Changing a minibinder against shikimate kinase

The starting design is an 81-residue minibinder that lays two strands and its first helix against a largely helical patch of shikimate kinase from Eubacteriales. All structures and binding outcomes here come from computation, and none has been measured.

Target sequence: MKKKFGNIVLCGFMGSGKTTVGRLLAQAAGRKFVDMDSYIEDKEKMSVSEIFGRRGEGYFRKAETKAAGELSLQSGLVIAAGGGTVLNRVNADILKANGITVMLDASLDAVKCRLKGDSSRPLLREGGEKAVENLYAERRGAYAAAAELKVNADGAPETVARCVLKELRCGGA

Starting binder sequence: MSEELLKELYDRVDEILEKVDLSNFTDEKYKRIKEEVKKEIAEFLKEHGVSPSKVKLNIASFESKNGSYFLLYYLEIRPDQ

Predicted starting complex, target first:
């Protein structure tokens, strides 16, 4: 059993429940919760939207790598990775160096349902629902490749969090 | 502490928590549940010659959207100190 992971990292598509489940995990495991997008926003003094608009995507991707490095130097965290963070293999490897990455694997239907109900996370509107479907299909393999553990995330947050905690028992030392 | 022993301890804690009635949840009920789990862990460790400081219980209660309560926990394995 592997009990020597410094951090627990959650990855998965938008709407997979990373923030909600992550907060439950942190409290249950006696850890601190960090949302990577919020962490970057605090450092940049701008929202992610403003960073993209004013500085561009390339700048944001560099900020992600910097954040991954900074957080990986800490321990006792539950980190909700941004939707694009682990698509970059460098970031995934940095986070894995002092942590264990868990994919919250939500079905496309669950993601669509959750995104419709969350006005703070608008759907990608250039192609509407089709754009979400295409992005989901494009990214799912990368999340799976970045993760050491995968948990079905279609259930209620409490059920998903419990499943994550049970999977972590098997990964302990 | 062996993996088999740790799995057995998790099974015992799971059994306690599966039987708990979380209706009419109060701070006093939570404290009683927490103490029962702590007591079971301590007894288990003593029975197997393991230091009581070897395992730390992390446990928390949560209120779901519908107002019902649930518990989540994780056993932290500590160095021999």
């Amino acid at each position: 059993m592997k009990k020597k992971f410094g951090n627990i990292v959650l990855c998965g598509f938008m709407g997979s429940g990373k923030t909600t489940v992550g907060r439950l995990l942190a409290q249950a495991a006696g850890r601190k919760f960090v949302d990577m997008d919020s962490y970057i926003e605090d450092k940049e003094k701008m929202s992610v939207s403003e960073i993209f608009g004013r500085r561009g995507e390339g700048y944001f991707r560099k900020a992600e790598t910097k954040a991954a490095g900074e957080l990986s130097l800490q321990s006792g965290l539950v980190i909700a990775a941004g939707g694009g963070t682990v698509l970059n293999r460098v970031n995934a490897d940095i986070l894995k160096a002092n942590g264990i990455t868990v994919m919250l694997d939500a079905s496309l239907d669950a993601v669509k349902c959750r995104l419709k109900g969350d006005s703070s996370r608008p759907l990608l509107r250039e192609g509407g629902e089709k754009a979400v479907e295409n992005l989901y299909a494009e990214r799912r393999g990368a999340y799976a490749a970045a993760a050491e553990l995968k948990v079905n995330a279609d259930g209620a947050p409490e059920t998903v969090a419990r499943c994550v905690l049970k999977e972590l028992r098997c990964g302990g030392a | 502490m062996s993996e088999e022993l740790l799995k057995e301890l998790y099974d015992r804690v799971d059994e306690i928590l599966e039987k708990v009635d979380l209706s009419n949840f109060t701070d006093e009920k939570y404290k009683r549940i927490k103490e029962e789990v702590k007591k079971e862990i301590a007894e288990f460790l003593k029975e197997h010659g393991v230091s009581p400081s070897k395992v730390k219980l992390n446990i928390a209660s949560f209120e779901s959207k519908n107002g019902s309560y649930f518990l989540l926990y994780y056993l932290e394995i500590r160095p021999d100190q």

On the binder's first strand, N58, A60 and F62 cover the target's L24, Q27 and A29. On the second, F70, L72 and Y74 rest against target residues including A28, E158 and L165. The target's R169 meets the binder's Y10, D14 and Y73. Each mutant is made from the parent, meaning the best design so far, and compared with it.

1. Is Y to D at position 74 a help, a hindrance or neither for binding? A help, the model predicts. On the second strand, the tyrosine touches the target's A29, L165 and L168. The aspartate keeps the first two contacts, and the binder's N58 gains a hydrogen bond to the backbone of target A29. A smaller side chain may let the strands settle closer, and a negative one may suit the region around the target's R169. This mutant becomes the parent.

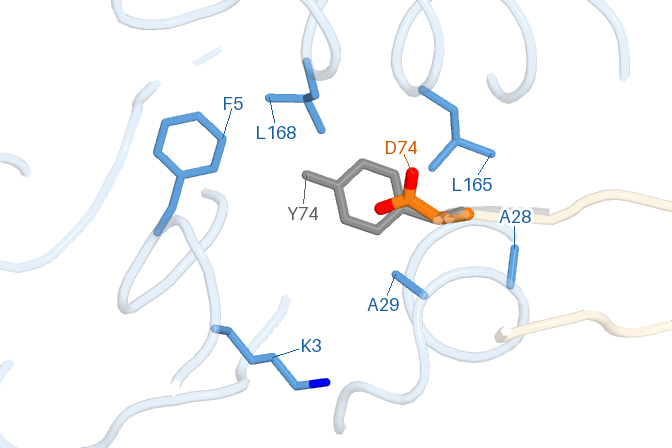
Y to D at position 74 near target A29, L165 and L168, with the old side chain gray, the new one orange and target residues blue. In every panel, a dashed line is a polar contact in that particular model; only those that persist from model to model count as bonds in the text.

2. Does binding go down after A to P at position 60, S to T at 64 and L to I at 72? Yes, predicted binding drops sharply, and the mutant cannot be placed reliably on the target. In the parent, A60 lies against target Q27, S64 grazes target E158, and L72 meets target A28, R162 and L165. Proline lacks the backbone NH used in strand pairing, and isoleucine branches closer to the backbone than leucine. Either could disturb the fit, but the three changes cannot be separated.

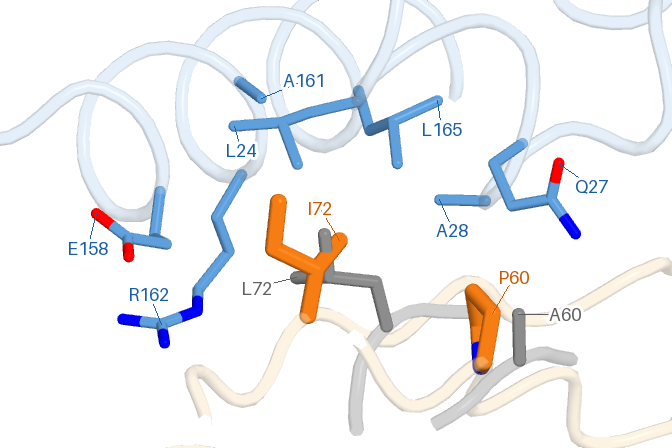
L to I at position 72 and A to P at 60, with target residues including Q27, A28, R162 and L165.

3. What happens to affinity with Y to F at position 10, S to Y at 64 and Y to V at 73? Predicted affinity falls steeply, and no dependable pose emerges. The parent's Y10 leans on target R169, and its Y73 hydrogen-bonds to that arginine. The mutant removes both hydroxyls and puts a large ring where serine only brushes target E158. Lost polar contacts or crowding could be responsible.

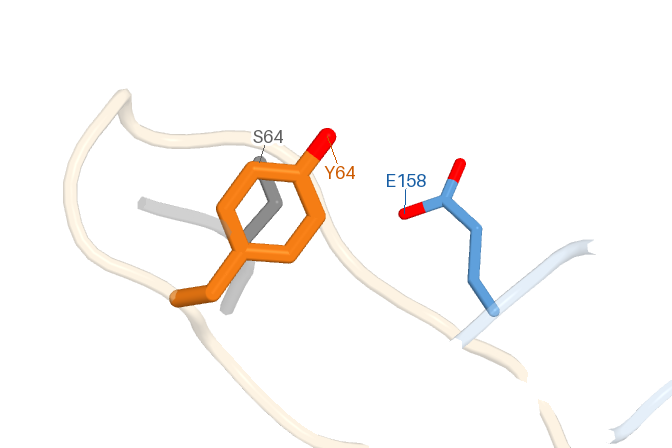
S to Y at position 64 near target E158, with the mutant laid onto the parent's pose.

4. Would A to Y at position 60 be preferred over the parent? No, the parent is predicted to bind far better, and the mutant's placement is uncertain. The alanine sits directly against the target's Q27. There is probably room for a methyl group here but not for an aromatic ring.

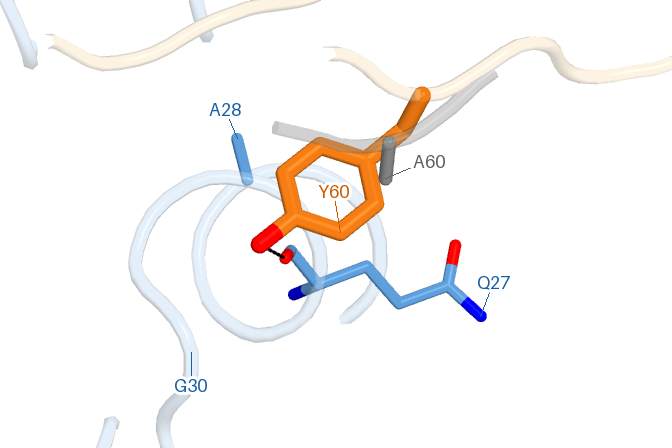
A to Y at position 60, with target Q27, A28 and G30.

5. Is I to E at position 59 a downgrade? Yes, a large one in the prediction. This first-strand isoleucine only skims target A28, and the glutamate does little more. The binder's first helix gains contacts with target M1 and K2, but its F62, F70 and L72 lose target Q27, L24 and L165, respectively. The isoleucine may support the binder's own fold, a job that suits a charged side chain poorly.

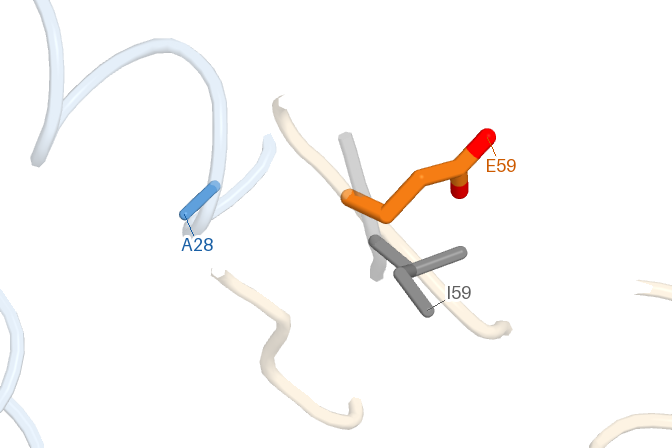
I to E at position 59, with target A28.

6. What is the verdict on E to R at position 3, N to R at 58 and S to R at 64? Together they help predicted binding. R3 reaches target C170, where the glutamate has no steady contact. R58 keeps the asparagine's contacts with target A29, and R64 turns a faint touch into a salt bridge with target E158. The pose shifts, bringing the binder's L6 onto target R169 and C170 and its Y10 onto target K166. The binder's D14, L71 and L72 give up contacts with target R169, R162 and L165, respectively. The new charge pair and helix contacts plausibly outweigh these losses, though no one change can be credited. This mutant is the new parent.

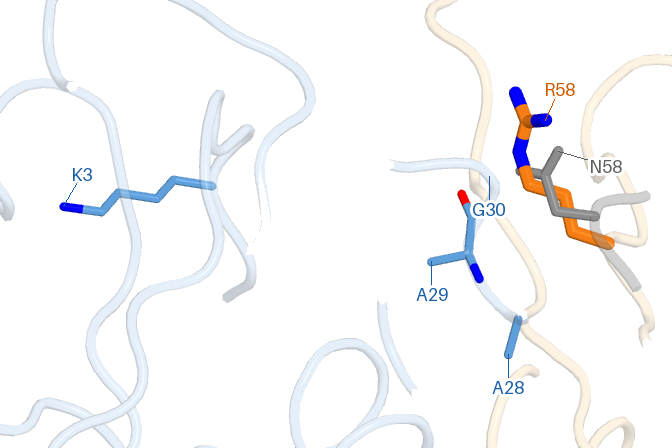
N to R at position 58, with target K3, A28, A29 and G30.

7. Does binding weaken with K to R at position 7, Y to F at 10 and F to L at 25? No, it is predicted to stay about level. Like the lysine, R7 touches target C170. It adds a hydrogen bond to that residue's backbone and a salt bridge with target E167, but comes close to the target's positive K166. F10 keeps the tyrosine's contacts with target K166, R169 and C170, suggesting that the ring matters more than the hydroxyl in this pose. Loop position 25 has no steady target contact either way. The parent stays.

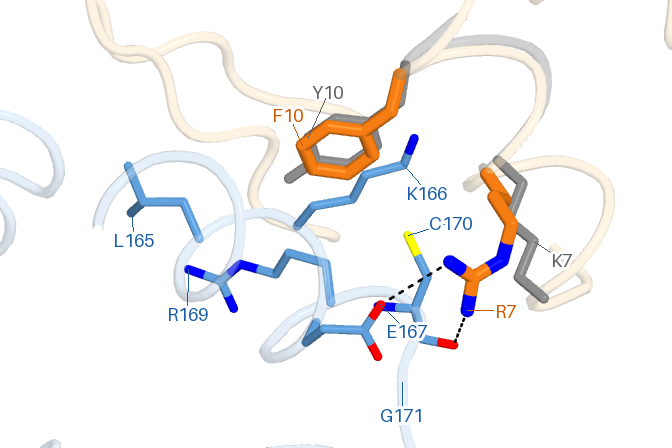
Y to F at position 10 and K to R at 7, with target residues including K166, E167, R169 and C170.

8. How does affinity respond to R to K at position 3, R to N at 58 and R to K at 64? It falls in the model. K3 touches target A173 instead of C170, while N58 holds target A29 and K64 still pairs with target E158. The pose shifts, restoring the contacts given up in mutant 6 and losing those that the binder's L6 and Y10 gained there. Positive charge at 3 and 64 thus seems insufficient to hold the parent's arrangement, though which arginine matters is unresolved.

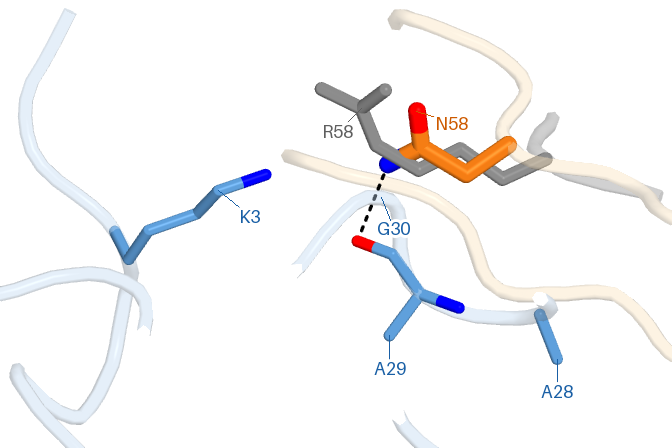
R to N at position 58, with target K3, A28, A29 and G30.

9. Should I to G at position 59 be chosen over the parent? No, the parent's computed binding is far stronger. Glycine replaces a faint contact with target A28 by a backbone-to-backbone hydrogen bond, so the contacts do not explain the drop. As with glutamate, a hydrophobic side chain that favors strands is gone, which again suggests a structural role for I59.

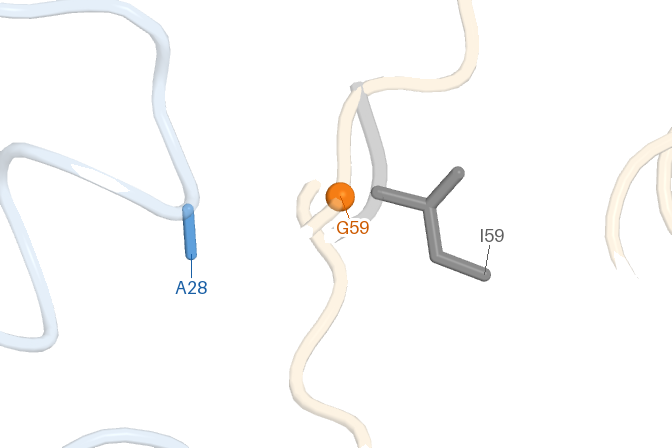
I to G at position 59, with target A28.

10. Does Y to N at position 73 count as a step down? Yes, predicted binding is worse. In this pose, either residue makes only marginal contact with target L165. The binder's E76 gains a salt bridge with target R169 and its A60 reaches target A28, but its L75 loses a backbone hydrogen bond to R169. The tyrosine may help keep the second strand in position.

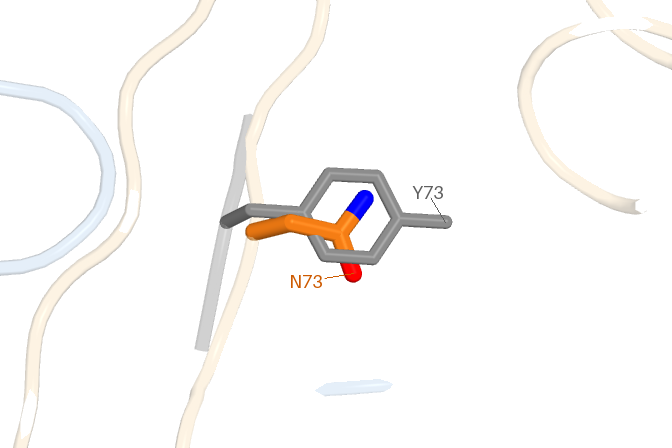
Y to N at position 73, with no target residue close enough to be drawn.

11. Does K to R at position 7, on its own, help or hinder? Neither, according to the model. The arginine keeps the contact with target C170 and again bonds to its backbone and to target E167. The binder's R3 also hydrogen-bonds to the backbone of target G171. Such polar contacts may gain little over contact with water, and the parent is kept.

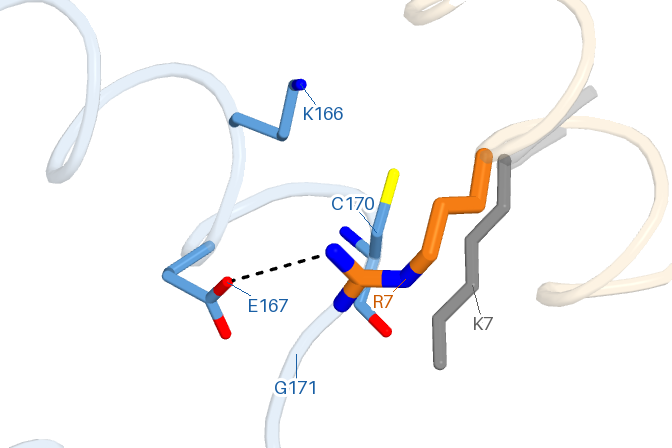
K to R at position 7, with target K166, E167, C170 and G171.

12. Is binding reduced by L to M at position 6, L to A at 75 and E to I at 76? Yes, it is predicted to go down. M6 has only a light touch on target R169 and C170, where leucine fits closely. A75 loses the backbone hydrogen bond to R169, while I76 still rests on that arginine but lacks a complementary charge. The binder's R58 also loses its hydrogen bond to target A29. A looser hold around R169 is a likely cause, but no change is isolated.

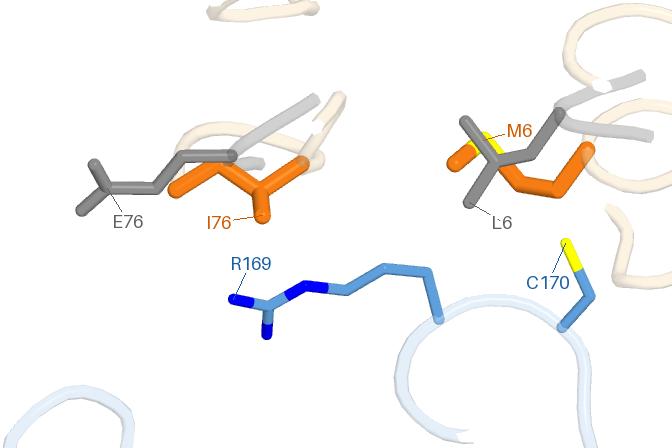
L to M at position 6 and E to I at 76, with target R169 and C170.

13. What does L to I at position 71 do to affinity? Computed affinity holds about steady. This second-strand leucine merely brushes target R162, and the isoleucine has no steady contact. The binder's R3 picks up target G171 and G172, and its F62 picks up target A28, without evident benefit. Either hydrophobic residue seems to serve, and the parent stays.

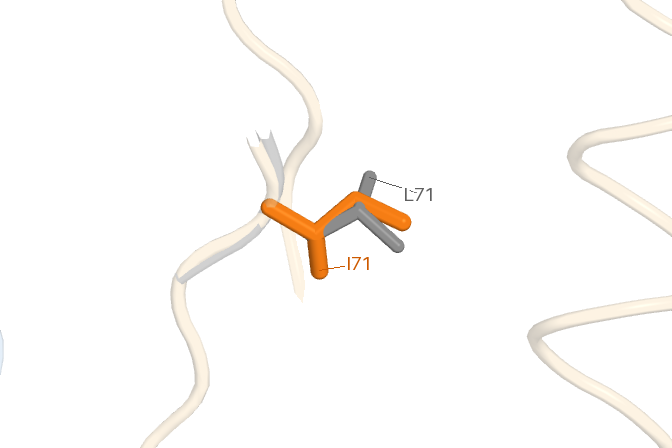
L to I at position 71, with no target residue near enough to show.

14. Is H to N at position 48 preferable to the parent? No, the two are predicted to bind about equally. Neither residue at this second-helix position contacts the target steadily. The binder's R58 loses its hydrogen bond to target A29, which suggests that this bond is dispensable. The change is not kept.

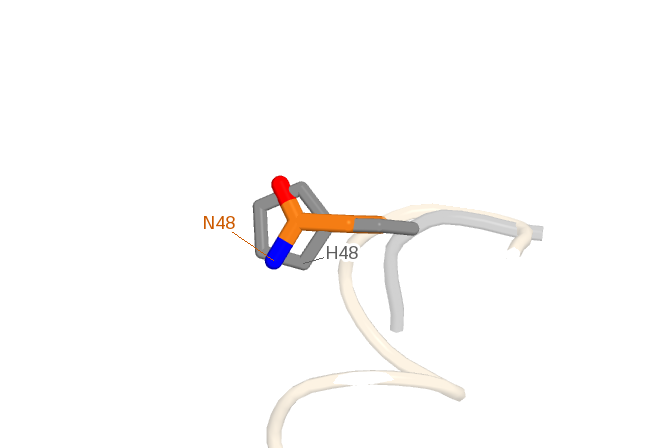
H to N at position 48, with no target residue close enough to be drawn.

15. Is the mutant with R to N at position 58, I to Q at 59 and R to Y at 64 a downgrade? Yes, a severe one in the model, which finds no trustworthy pose. Asparagine at 58 can contact target A29 in earlier designs, but tyrosine cannot replace the salt bridge to target E158, and glutamine removes the hydrophobic I59. The result agrees with the other changes at 59, without proving that position responsible.

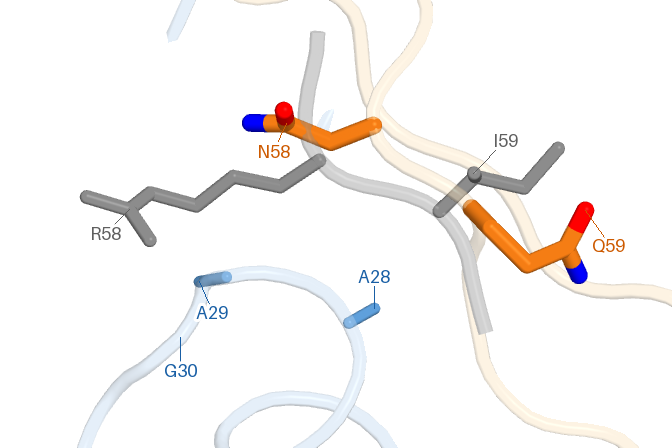
R to N at position 58 and I to Q at 59, with target A28, A29 and G30.

The best design overall is mutant 6, which carries Y to D at position 74, E to R at 3, N to R at 58 and S to R at 64. It is predicted to bind far better than the start, with a confidently modelled interface.

Final binder sequence: MSRELLKELYDRVDEILEKVDLSNFTDEKYKRIKEEVKKEIAEFLKEHGVSPSKVKLRIASFERKNGSYFLLYDLEIRPDQ

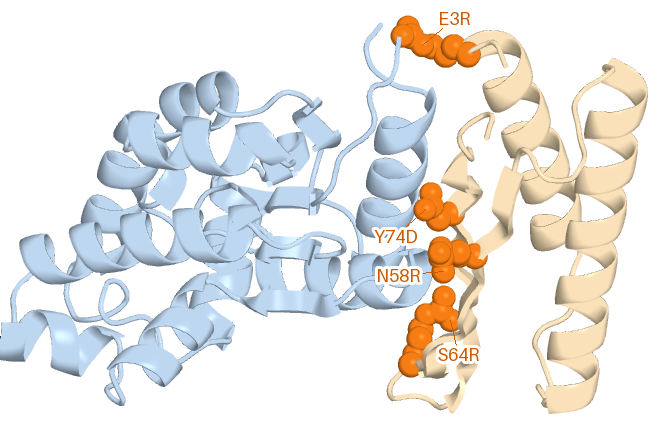
The final complex, with the target pale blue, the binder pale orange and side chains that differ from the start as orange spheres.

The predictions favor a binder whose strands cover the target's L24, Q27, A28, A29 and L165, with a small A60, aromatic F62 and F70, a hydrophobic L72, and aspartate rather than tyrosine at 74. On the first helix, L6 and an aromatic ring at 10 lie against the target's R169 and C170. Complementary charges surround these contacts: the binder's D11 and D14 pair with target K166, D74 with target R169, and R64 with target E158. Arginines at 3, 58 and 64 are favored as a set.

The predictions also favor keeping the binder's I59 and Y73, although they hardly touch the target, and preserving the backbone hydrogen bond from L75 to target R169. They argue against bulk at 60, glutamate or glycine at 59, and asparagine at 73, while extra polar contacts from position 7 bring no clear gain.